# An antibody Fv against a Tenacibaculum MazG domain protein

The starting design is an antibody Fv that sits against a largely helical surface of its target, the NTP pyrophosphohydrolase MazG putative catalytic core domain-containing protein from Tenacibaculum. All the structures and binding effects described here are computed, and none is measured.

Target sequence: MTENEAIQKIQEELVKAESKHPFWPTDILHQIAIVNEESGEATRAALQYQYEKGELKEVQTELIQTAAMCIRMLKNLDL

Starting design: VH: EVQLVQSGAEVKKPGASVKVSCKASGYNFEHQFFHWVRQAPGQGLEWIGYIFPNSGLSTYRRKFQGRVTMTADTSTSTVYMELSSLRSEDTAVYYCARDNYESEYIVIEYWGQGTLVTVSS VL: DVQVTQSPSSLSASVGDRVTITCRSSQSLTSYDGDNLPSWYLHKPGKAPQLLIYEASTRASGVPDRFSGSGSGTDFTLTISSLQPEDFATYYCQQYYDTPYTFGQGTKVEIK

Structure prediction before any mutation:
Amino acid sequence: MTENEAIQKIQEELVKAESKHPFWPTDILHQIAIVNEESGEATRAALQYQYEKGELKEVQTELIQTAAMCIRMLKNLDL
Amino acid sequence: EVQLVQSGAEVKKPGASVKVSCKASGYNFEHQFFHWVRQAPGQGLEWIGYIFPNSGLSTYRRKFQGRVTMTADTSTSTVYMELSSLRSEDTAVYYCARDNYESEYIVIEYWGQGTLVTVSS
Amino acid sequence: DVQVTQSPSSLSASVGDRVTITCRSSQSLTSYDGDNLPSWYLHKPGKAPQLLIYEASTRASGVPDRFSGSGSGTDFTLTISSLQPEDFATYYCQQYYDTPYTFGQGTKVEIK
Repeated sequence: MTENEAIQKIQEELVKAESKHPFWPTDILHQIAIVNEESGEATRAALQYQYEKGELKEVQTELIQTAAMCIRMLKNLDL
Repeated sequence: EVQLVQSGAEVKKPGASVKVSCKASGYNFEHQFFHWVRQAPGQGLEWIGYIFPNSGLSTYRRKFQGRVTMTADTSTSTVYMELSSLRSEDTAVYYCARDNYESEYIVIEYWGQGTLVTVSS
Repeated sequence: DVQVTQSPSSLSASVGDRVTITCRSSQSLTSYDGDNLPSWYLHKPGKAPQLLIYEASTRASGVPDRFSGSGSGTDFTLTISSLQPEDFATYYCQQYYDTPYTFGQGTKVEIK
């Protein structure tokens, strides 16, 4: 996957999340917990790939979801 | 009551462009996905791409990249698809479509009536 | 890109027959959450397509219960338990696992 392809996939995931889950929490600890949950799923997918015959595409999926939630949190920071 | 009403049939010459409109009824226009799907005579359905009106993000099937542009006007709840450098094989019925409310995924449920675009020399 | 292929390309059947159409994907359509992501459409000439089934087995609102979907991973089936005269149409599967959201080539069902 090229850099431009990754950026496009991350943007697609972001808009899907905003459409299907329009309510974003206002509490910053809740927001970072969402990001950490996606990051934890990426770690689990990587372990499954390495040790449990998991698919590399699942690692890719979780990384895209993690990056999308990072962007979503950044967009919603009240600075 | 989602309804999608498309602009009327068009006849074009090769090399021209066509812009088809799709007016959506209902609420929450900018947070729904609008797709364009075509069917050439004697052929199956072919997905062209989608637009998310809130951000203007669009994703196109590779064969249309560079020739198709999708836009949205939130003030009129209307999406557009423009296809340039028309060829005879672009003759088709063009449908706009929208995702449903029930799925966590992007599932097309609501369809416009279709717009026939004829490309002839 | 994910490809989906339907079988058969066409079939003839009588009213009351059980009809089975298959859709095979070039890769798994199972999401991380375990959902299967094909949909099925009915299309008649001069009309817009109609959603029948999504997420492999979920019937869309207003669709008669003679239509059912099954399958997982790469292999999916649309079944019409008792074919009716209004079921004469072309049927399409679509995958929405990843963009581009590709359609199968279609299956034409003829009543006779």

Numbering runs sequentially along each chain and follows no antibody scheme. The heavy chain lays Phe33, Phe52, Leu57 and Ile106 along the target helix between Gln11 and Ser19, while CDR-H3 gathers around target Lys20. In the light chain, CDR-L3 meets target Lys9 and Glu12, and Tyr32 of CDR-L1 reaches across to target Glu41, Arg44 and Glu62. This Fv is the first reference, the best design so far, on which each new design is built and against which it is judged.

## CDR-L3 and the heavy loops along the first helix

With light p.Thr99Leu, the design is expected to be a much weaker binder. In the reference, this CDR-L3 threonine hydrogen-bonds to target Lys9 and Glu12, and with leucine the Fv can no longer be placed reliably. Leucine is larger and has no hydroxyl, so it probably suits these charged neighbours poorly. The threonine stays.

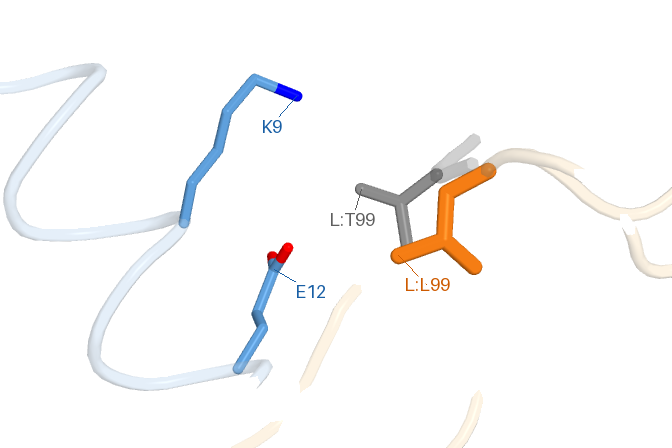
Light p.Thr99Leu is shown beside target Lys9 and Glu12, with the old side chain in gray, the new one in orange and target residues in blue. The close-ups each come from a single predicted structure, whose polar contacts are dashed; the text follows the consensus of the predictions, so the two can differ.

Heavy p.His31Tyr is expected to bind about as well as the reference. Both residues hydrogen-bond from CDR-H1 to target Ser19 through the backbone, which may be why the choice of ring matters little. The reference is unchanged.

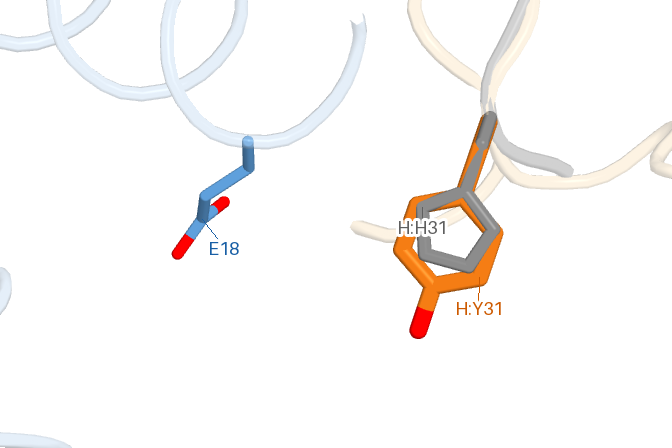
Heavy p.His31Tyr is shown near target Glu18.

Pairing heavy p.Ser103Asp with light p.Thr99Lys is expected to give a far weaker binder, and neither is kept. Heavy Ser103 in CDR-H3 has a backbone hydrogen bond to target Lys20, and light Thr99 links target Lys9 and Glu12. The new complex is too uncertain to read. A lysine could be repelled by target Lys9, but its effect cannot be separated from that of the aspartate.

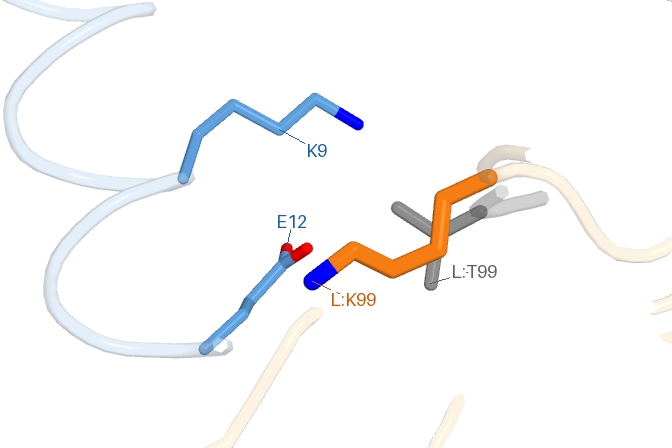
Light p.Thr99Lys is overlaid on the reference pose beside target Lys9 and Glu12.

The design carrying heavy p.Leu57Phe, heavy p.Glu104Asp and light p.Asp98Asn is expected to be a much weaker binder. In the reference, heavy Leu57 lies against target Gln11, Glu12 and Val15, heavy Glu104 hydrogen-bonds to target His21, and light Asp98 forms a salt bridge with target Lys9. No dependable arrangement emerges afterwards. Added bulk, shorter reach and lost charge are all plausible causes, and the whole set is dropped.

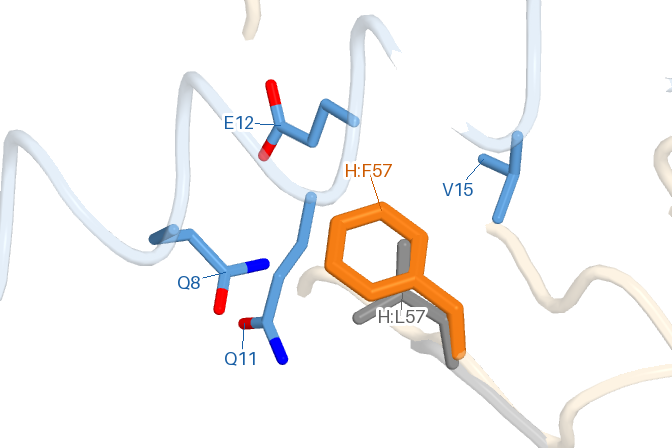
Heavy p.Leu57Phe is superposed on the reference pose with target Gln8, Gln11, Glu12 and Val15.

Light p.Ser28Trp together with light p.Thr99Tyr is expected to make a far weaker binder. Light Ser28 in CDR-L1 has no consistent partner on the target, whereas the tyrosine puts a large ring where threonine meets target Lys9 and Glu12. Crowding there would fit the leucine result, although the binding mode is unresolved and the tryptophan may contribute. Neither goes forward.

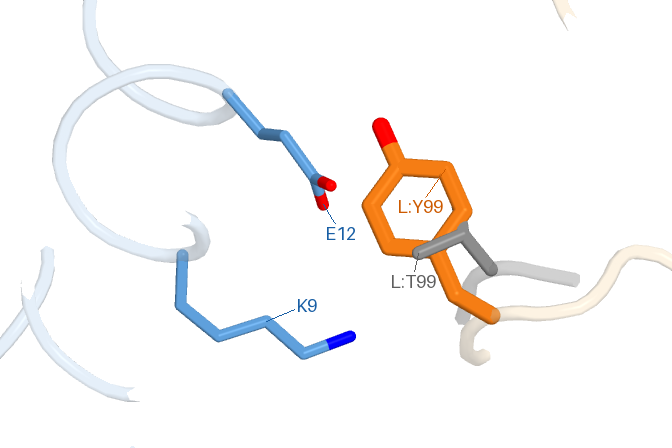
Light p.Thr99Tyr is laid onto the reference pose next to target Lys9 and Glu12.

## CDR-H2 and its heavy-chain neighbours

For heavy p.Phe52Met, the expectation is a much weaker binder. The CDR-H2 phenylalanine rests on target Val15 and Ser19, and the methionine design finds no convincing position on the target. A flexible chain, though still hydrophobic, presumably cannot replace the broad, rigid face of the ring. Phenylalanine remains.

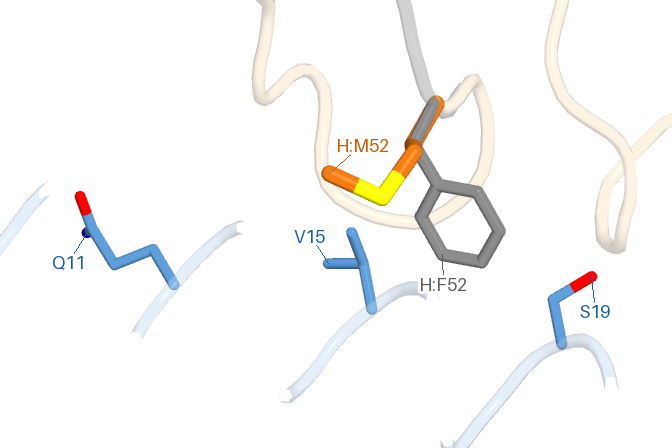
Heavy p.Phe52Met is overlaid on the reference pose with target Gln11, Val15 and Ser19.

Heavy p.Phe33Tyr and heavy p.Ile106Gln together are expected to yield a far weaker binder. Heavy Phe33 in CDR-H1 covers target Val15, Lys16 and Ser19, and heavy Ile106 in CDR-H3 leans on the same lysine. Both substitutions bring polar groups into this packing, which may be costly, but the new contacts cannot be assigned with confidence. Both are discarded.

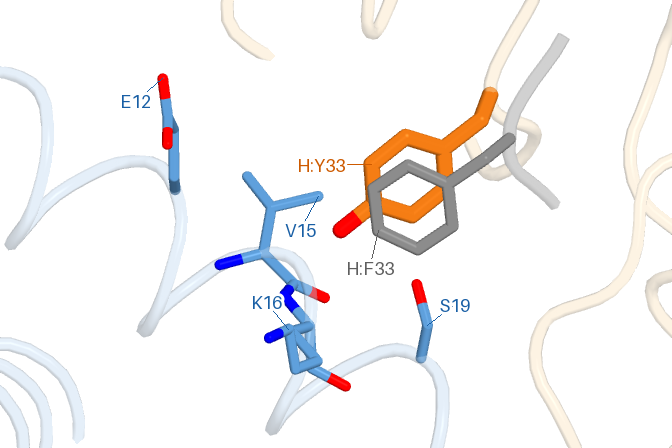
Heavy p.Phe33Tyr is shown among target Glu12, Val15, Lys16 and Ser19.

With heavy p.Ser58Thr, the Fv is expected to be a stronger binder, and it becomes the reference. This CDR-H2 position has a backbone hydrogen bond to target Gln8 before and after, so the contacts do not explain the gain. The branched side chain might steady the loop.

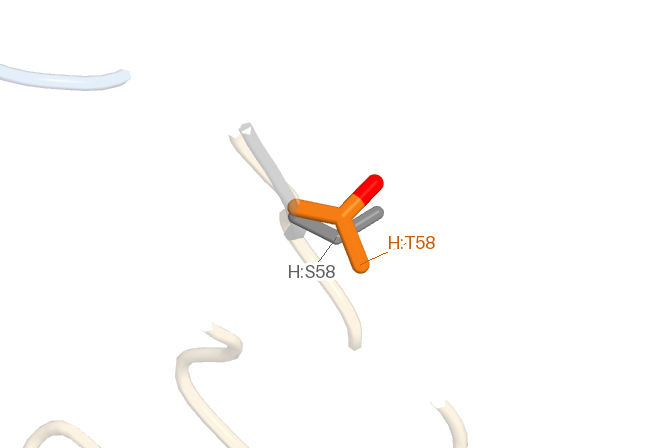
Heavy p.Ser58Thr is shown with no target residue near enough to draw.

## The light-chain flank and CDR-H2

Light p.Tyr97Glu is expected to produce a much weaker binder, so the reference stands. The CDR-L3 tyrosine only grazes target Lys57. A glutamate could in principle pair with that lysine, yet this design has no well-defined placement. The loss of so slight a contact does not account for the result.

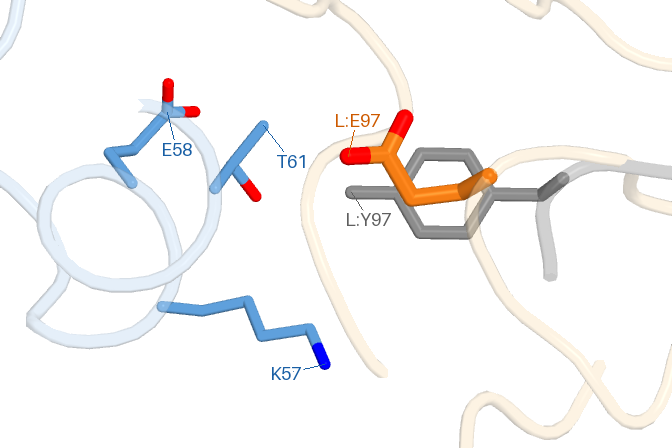
Light p.Tyr97Glu is shown with target Lys57, Glu58 and Thr61.

Combining heavy p.His31Tyr with light p.Tyr32Lys is expected to give a stronger binder, and both enter the reference. Heavy Tyr31 keeps the backbone bond to target Ser19. Light Tyr32 rests against target Glu41 in the outgoing reference, whereas the lysine forms salt bridges with target Glu38 and Glu62 and both hydrogen-bonds to and lies against target Gln65. Light Gln27 also gains a hydrogen bond to target Lys57. A positive charge in this acidic patch is a plausible explanation, since the heavy substitution alone changes little, but the lysine is never tested by itself.

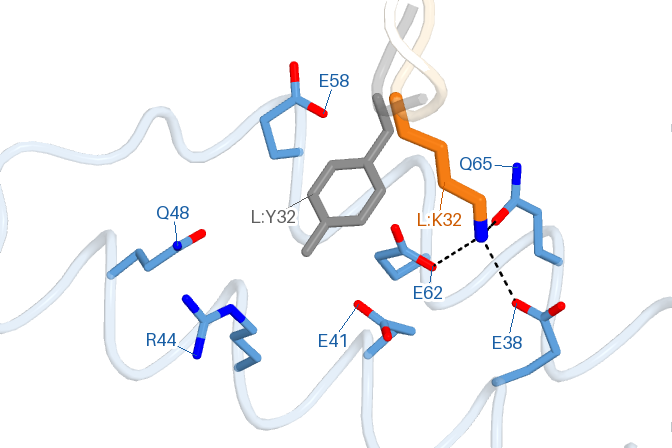
Light p.Tyr32Lys is shown with surrounding target residues, including Glu38, Glu41, Glu62 and Gln65.

The heavy p.Leu57Asn design is expected to be a far weaker binder. Leucine spans target Gln11, Glu12 and Val15, while asparagine holds only the valine, and the bond from light Gln27 to target Lys57 disappears too. A polar amide appears to cover this helix face less well, and leucine is retained.

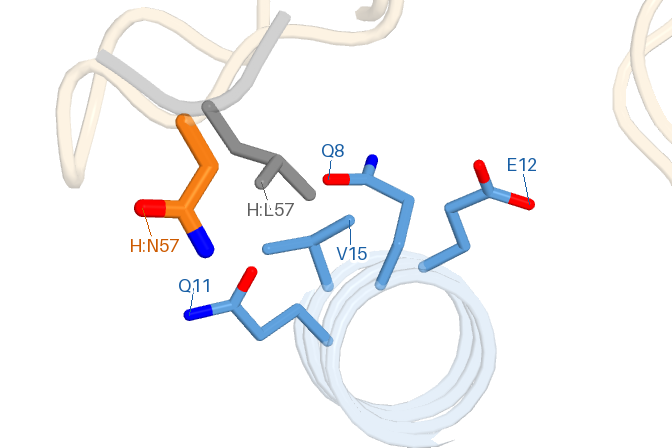
Heavy p.Leu57Asn is shown against target Gln8, Gln11, Glu12 and Val15.

Heavy p.Tyr50Phe, light p.Pro38Leu and light p.Tyr97Glu together are expected to make a stronger binder, and all are carried forward. Light Tyr97 only brushes target Lys57 and Glu58, but the glutamate now forms a salt bridge with that lysine. Heavy position 50 keeps a marginal contact with target Glu12 and loses one with Val15, and light position 38 has no persistent target contact either way. The hydrogen bond from heavy Glu104 to target His21 is lost.

The same glutamate fares badly alone in an earlier reference, so its effect seems to depend on context. Its companion substitutions or the recently acquired light Lys32 might help accommodate it, but these designs do not say which.

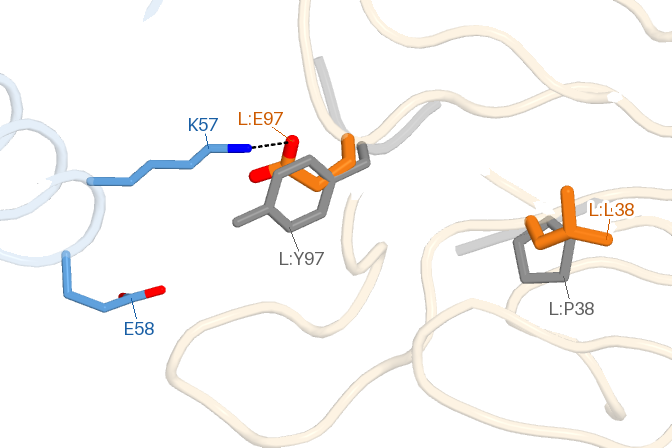
Light p.Tyr97Glu and light p.Pro38Leu are shown with target Lys57 and Glu58.

## The heavy chain around target Val15

From heavy p.Leu57Lys with heavy p.Thr59His, a much weaker binder is expected. The lysine still lies against target Gln11 and Val15 and adds a hydrogen bond to Gln11, but gives up leucine's contact with Glu12. The histidine preserves threonine's bonding and packing with target Glu12 but not its bond to Gln8. Heavy Thr58 also loses its backbone bond to target Gln8, while heavy Phe50 settles against target Glu12. Releasing that end of the helix may outweigh the new contacts, and the pair is set aside.

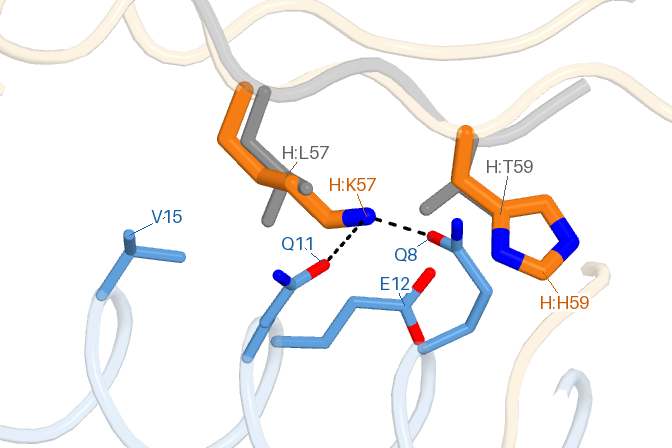
Heavy p.Leu57Lys and heavy p.Thr59His are shown along target Gln8, Gln11, Glu12 and Val15.

A design with heavy p.Phe33Leu, heavy p.Phe52Tyr and heavy p.Asn100Asp is expected to be a far weaker binder and is not kept. Heavy Leu33 reaches target Val15 but no longer Lys16 or Ser19. Heavy Tyr52 stays on target Val15 and trades contact with Ser19 for a hydrogen bond to Glu18. Heavy Asp100 retains the backbone bond to target Lys20, and heavy Glu104 regains its bond to target His21. The added hydrogen bonds seem not to repay the lost aromatic packing, though the new charge could also matter.

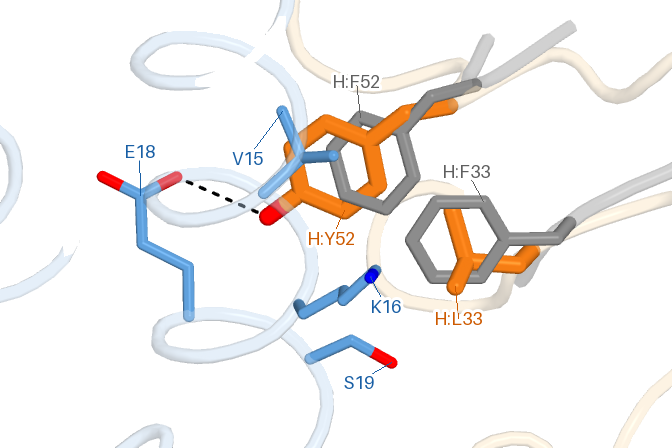
Heavy p.Phe52Tyr and heavy p.Phe33Leu are shown with target Val15, Lys16, Glu18 and Ser19.

## CDR-L3 at target Lys9

Light p.Asp98Leu is expected to give a weaker binder. The salt bridge to target Lys9 gives way to a glancing contact, and a new backbone hydrogen bond between light Ser28 and target Lys57 apparently does not compensate. The charge pair is probably useful, and aspartate stays.

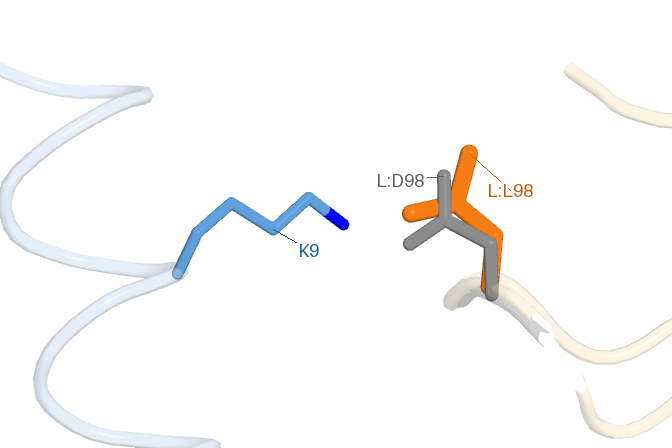
Light p.Asp98Leu is shown beside target Lys9.

With heavy p.Asn100Tyr, light p.Asp98Ser and light p.Thr99Leu, the Fv is expected to be a much weaker binder, and the reference holds. Beforehand, heavy Asn100 has a backbone bond to target Lys20, light Asp98 pairs with target Lys9, and light Thr99 hydrogen-bonds to target Lys9 and Glu12 while resting on the latter. Afterwards, no trustworthy complex emerges. The result agrees with that of light p.Thr99Leu alone, though the other substitutions may add to the loss.

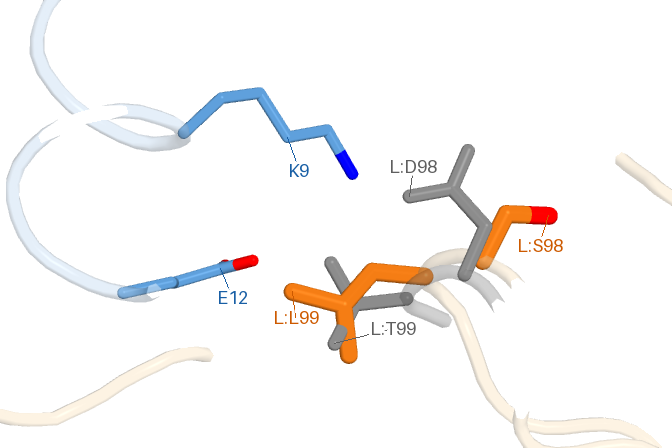
Light p.Thr99Leu and light p.Asp98Ser are superposed on the reference pose with target Lys9 and Glu12.

## The whole interface

The best design overall carries heavy p.His31Tyr, p.Tyr50Phe and p.Ser58Thr with light p.Tyr32Lys, p.Pro38Leu and p.Tyr97Glu. It is expected to be a much stronger binder than the start, and its interface is modelled with confidence.

Final design: VH: EVQLVQSGAEVKKPGASVKVSCKASGYNFEYQFFHWVRQAPGQGLEWIGFIFPNSGLTTYRRKFQGRVTMTADTSTSTVYMELSSLRSEDTAVYYCARDNYESEYIVIEYWGQGTLVTVSS VL: DVQVTQSPSSLSASVGDRVTITCRSSQSLTSKDGDNLLSWYLHKPGKAPQLLIYEASTRASGVPDRFSGSGSGTDFTLTISSLQPEDFATYYCQQYEDTPYTFGQGTKVEIK

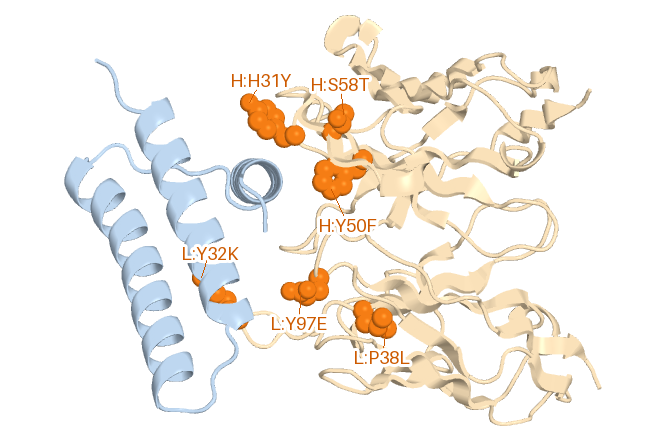
The final complex is shown with the target in pale blue, the binder in pale orange and side chains that differ from the start as orange spheres.

The predictions favor a binder that covers the helix around target Val15 with nonpolar side chains: phenylalanines at heavy 33 and 52, leucine at heavy 57 and isoleucine at heavy 106. Small polar residues border this patch, with heavy Thr58 and Thr59 at target Gln8, and heavy Thr59 and light Thr99 at target Glu12. Further along, target Lys20 is held by a salt bridge from heavy Asp99 and backbone bonds from heavy Asn100, Ser103 and Tyr105. Heavy 31 accepts either histidine or tyrosine.

On the light chain, the predictions favor complementary charges: Lys32 facing target Glu38 and Glu62, Asp98 facing target Lys9, and Glu97 facing target Lys57, the last supported only alongside the other final substitutions. They argue against larger residues at light 99, polar replacements at heavy 57, removing the ring at heavy 52 or the charge at light 98, and giving up packing on the helix in exchange for extra hydrogen bonds.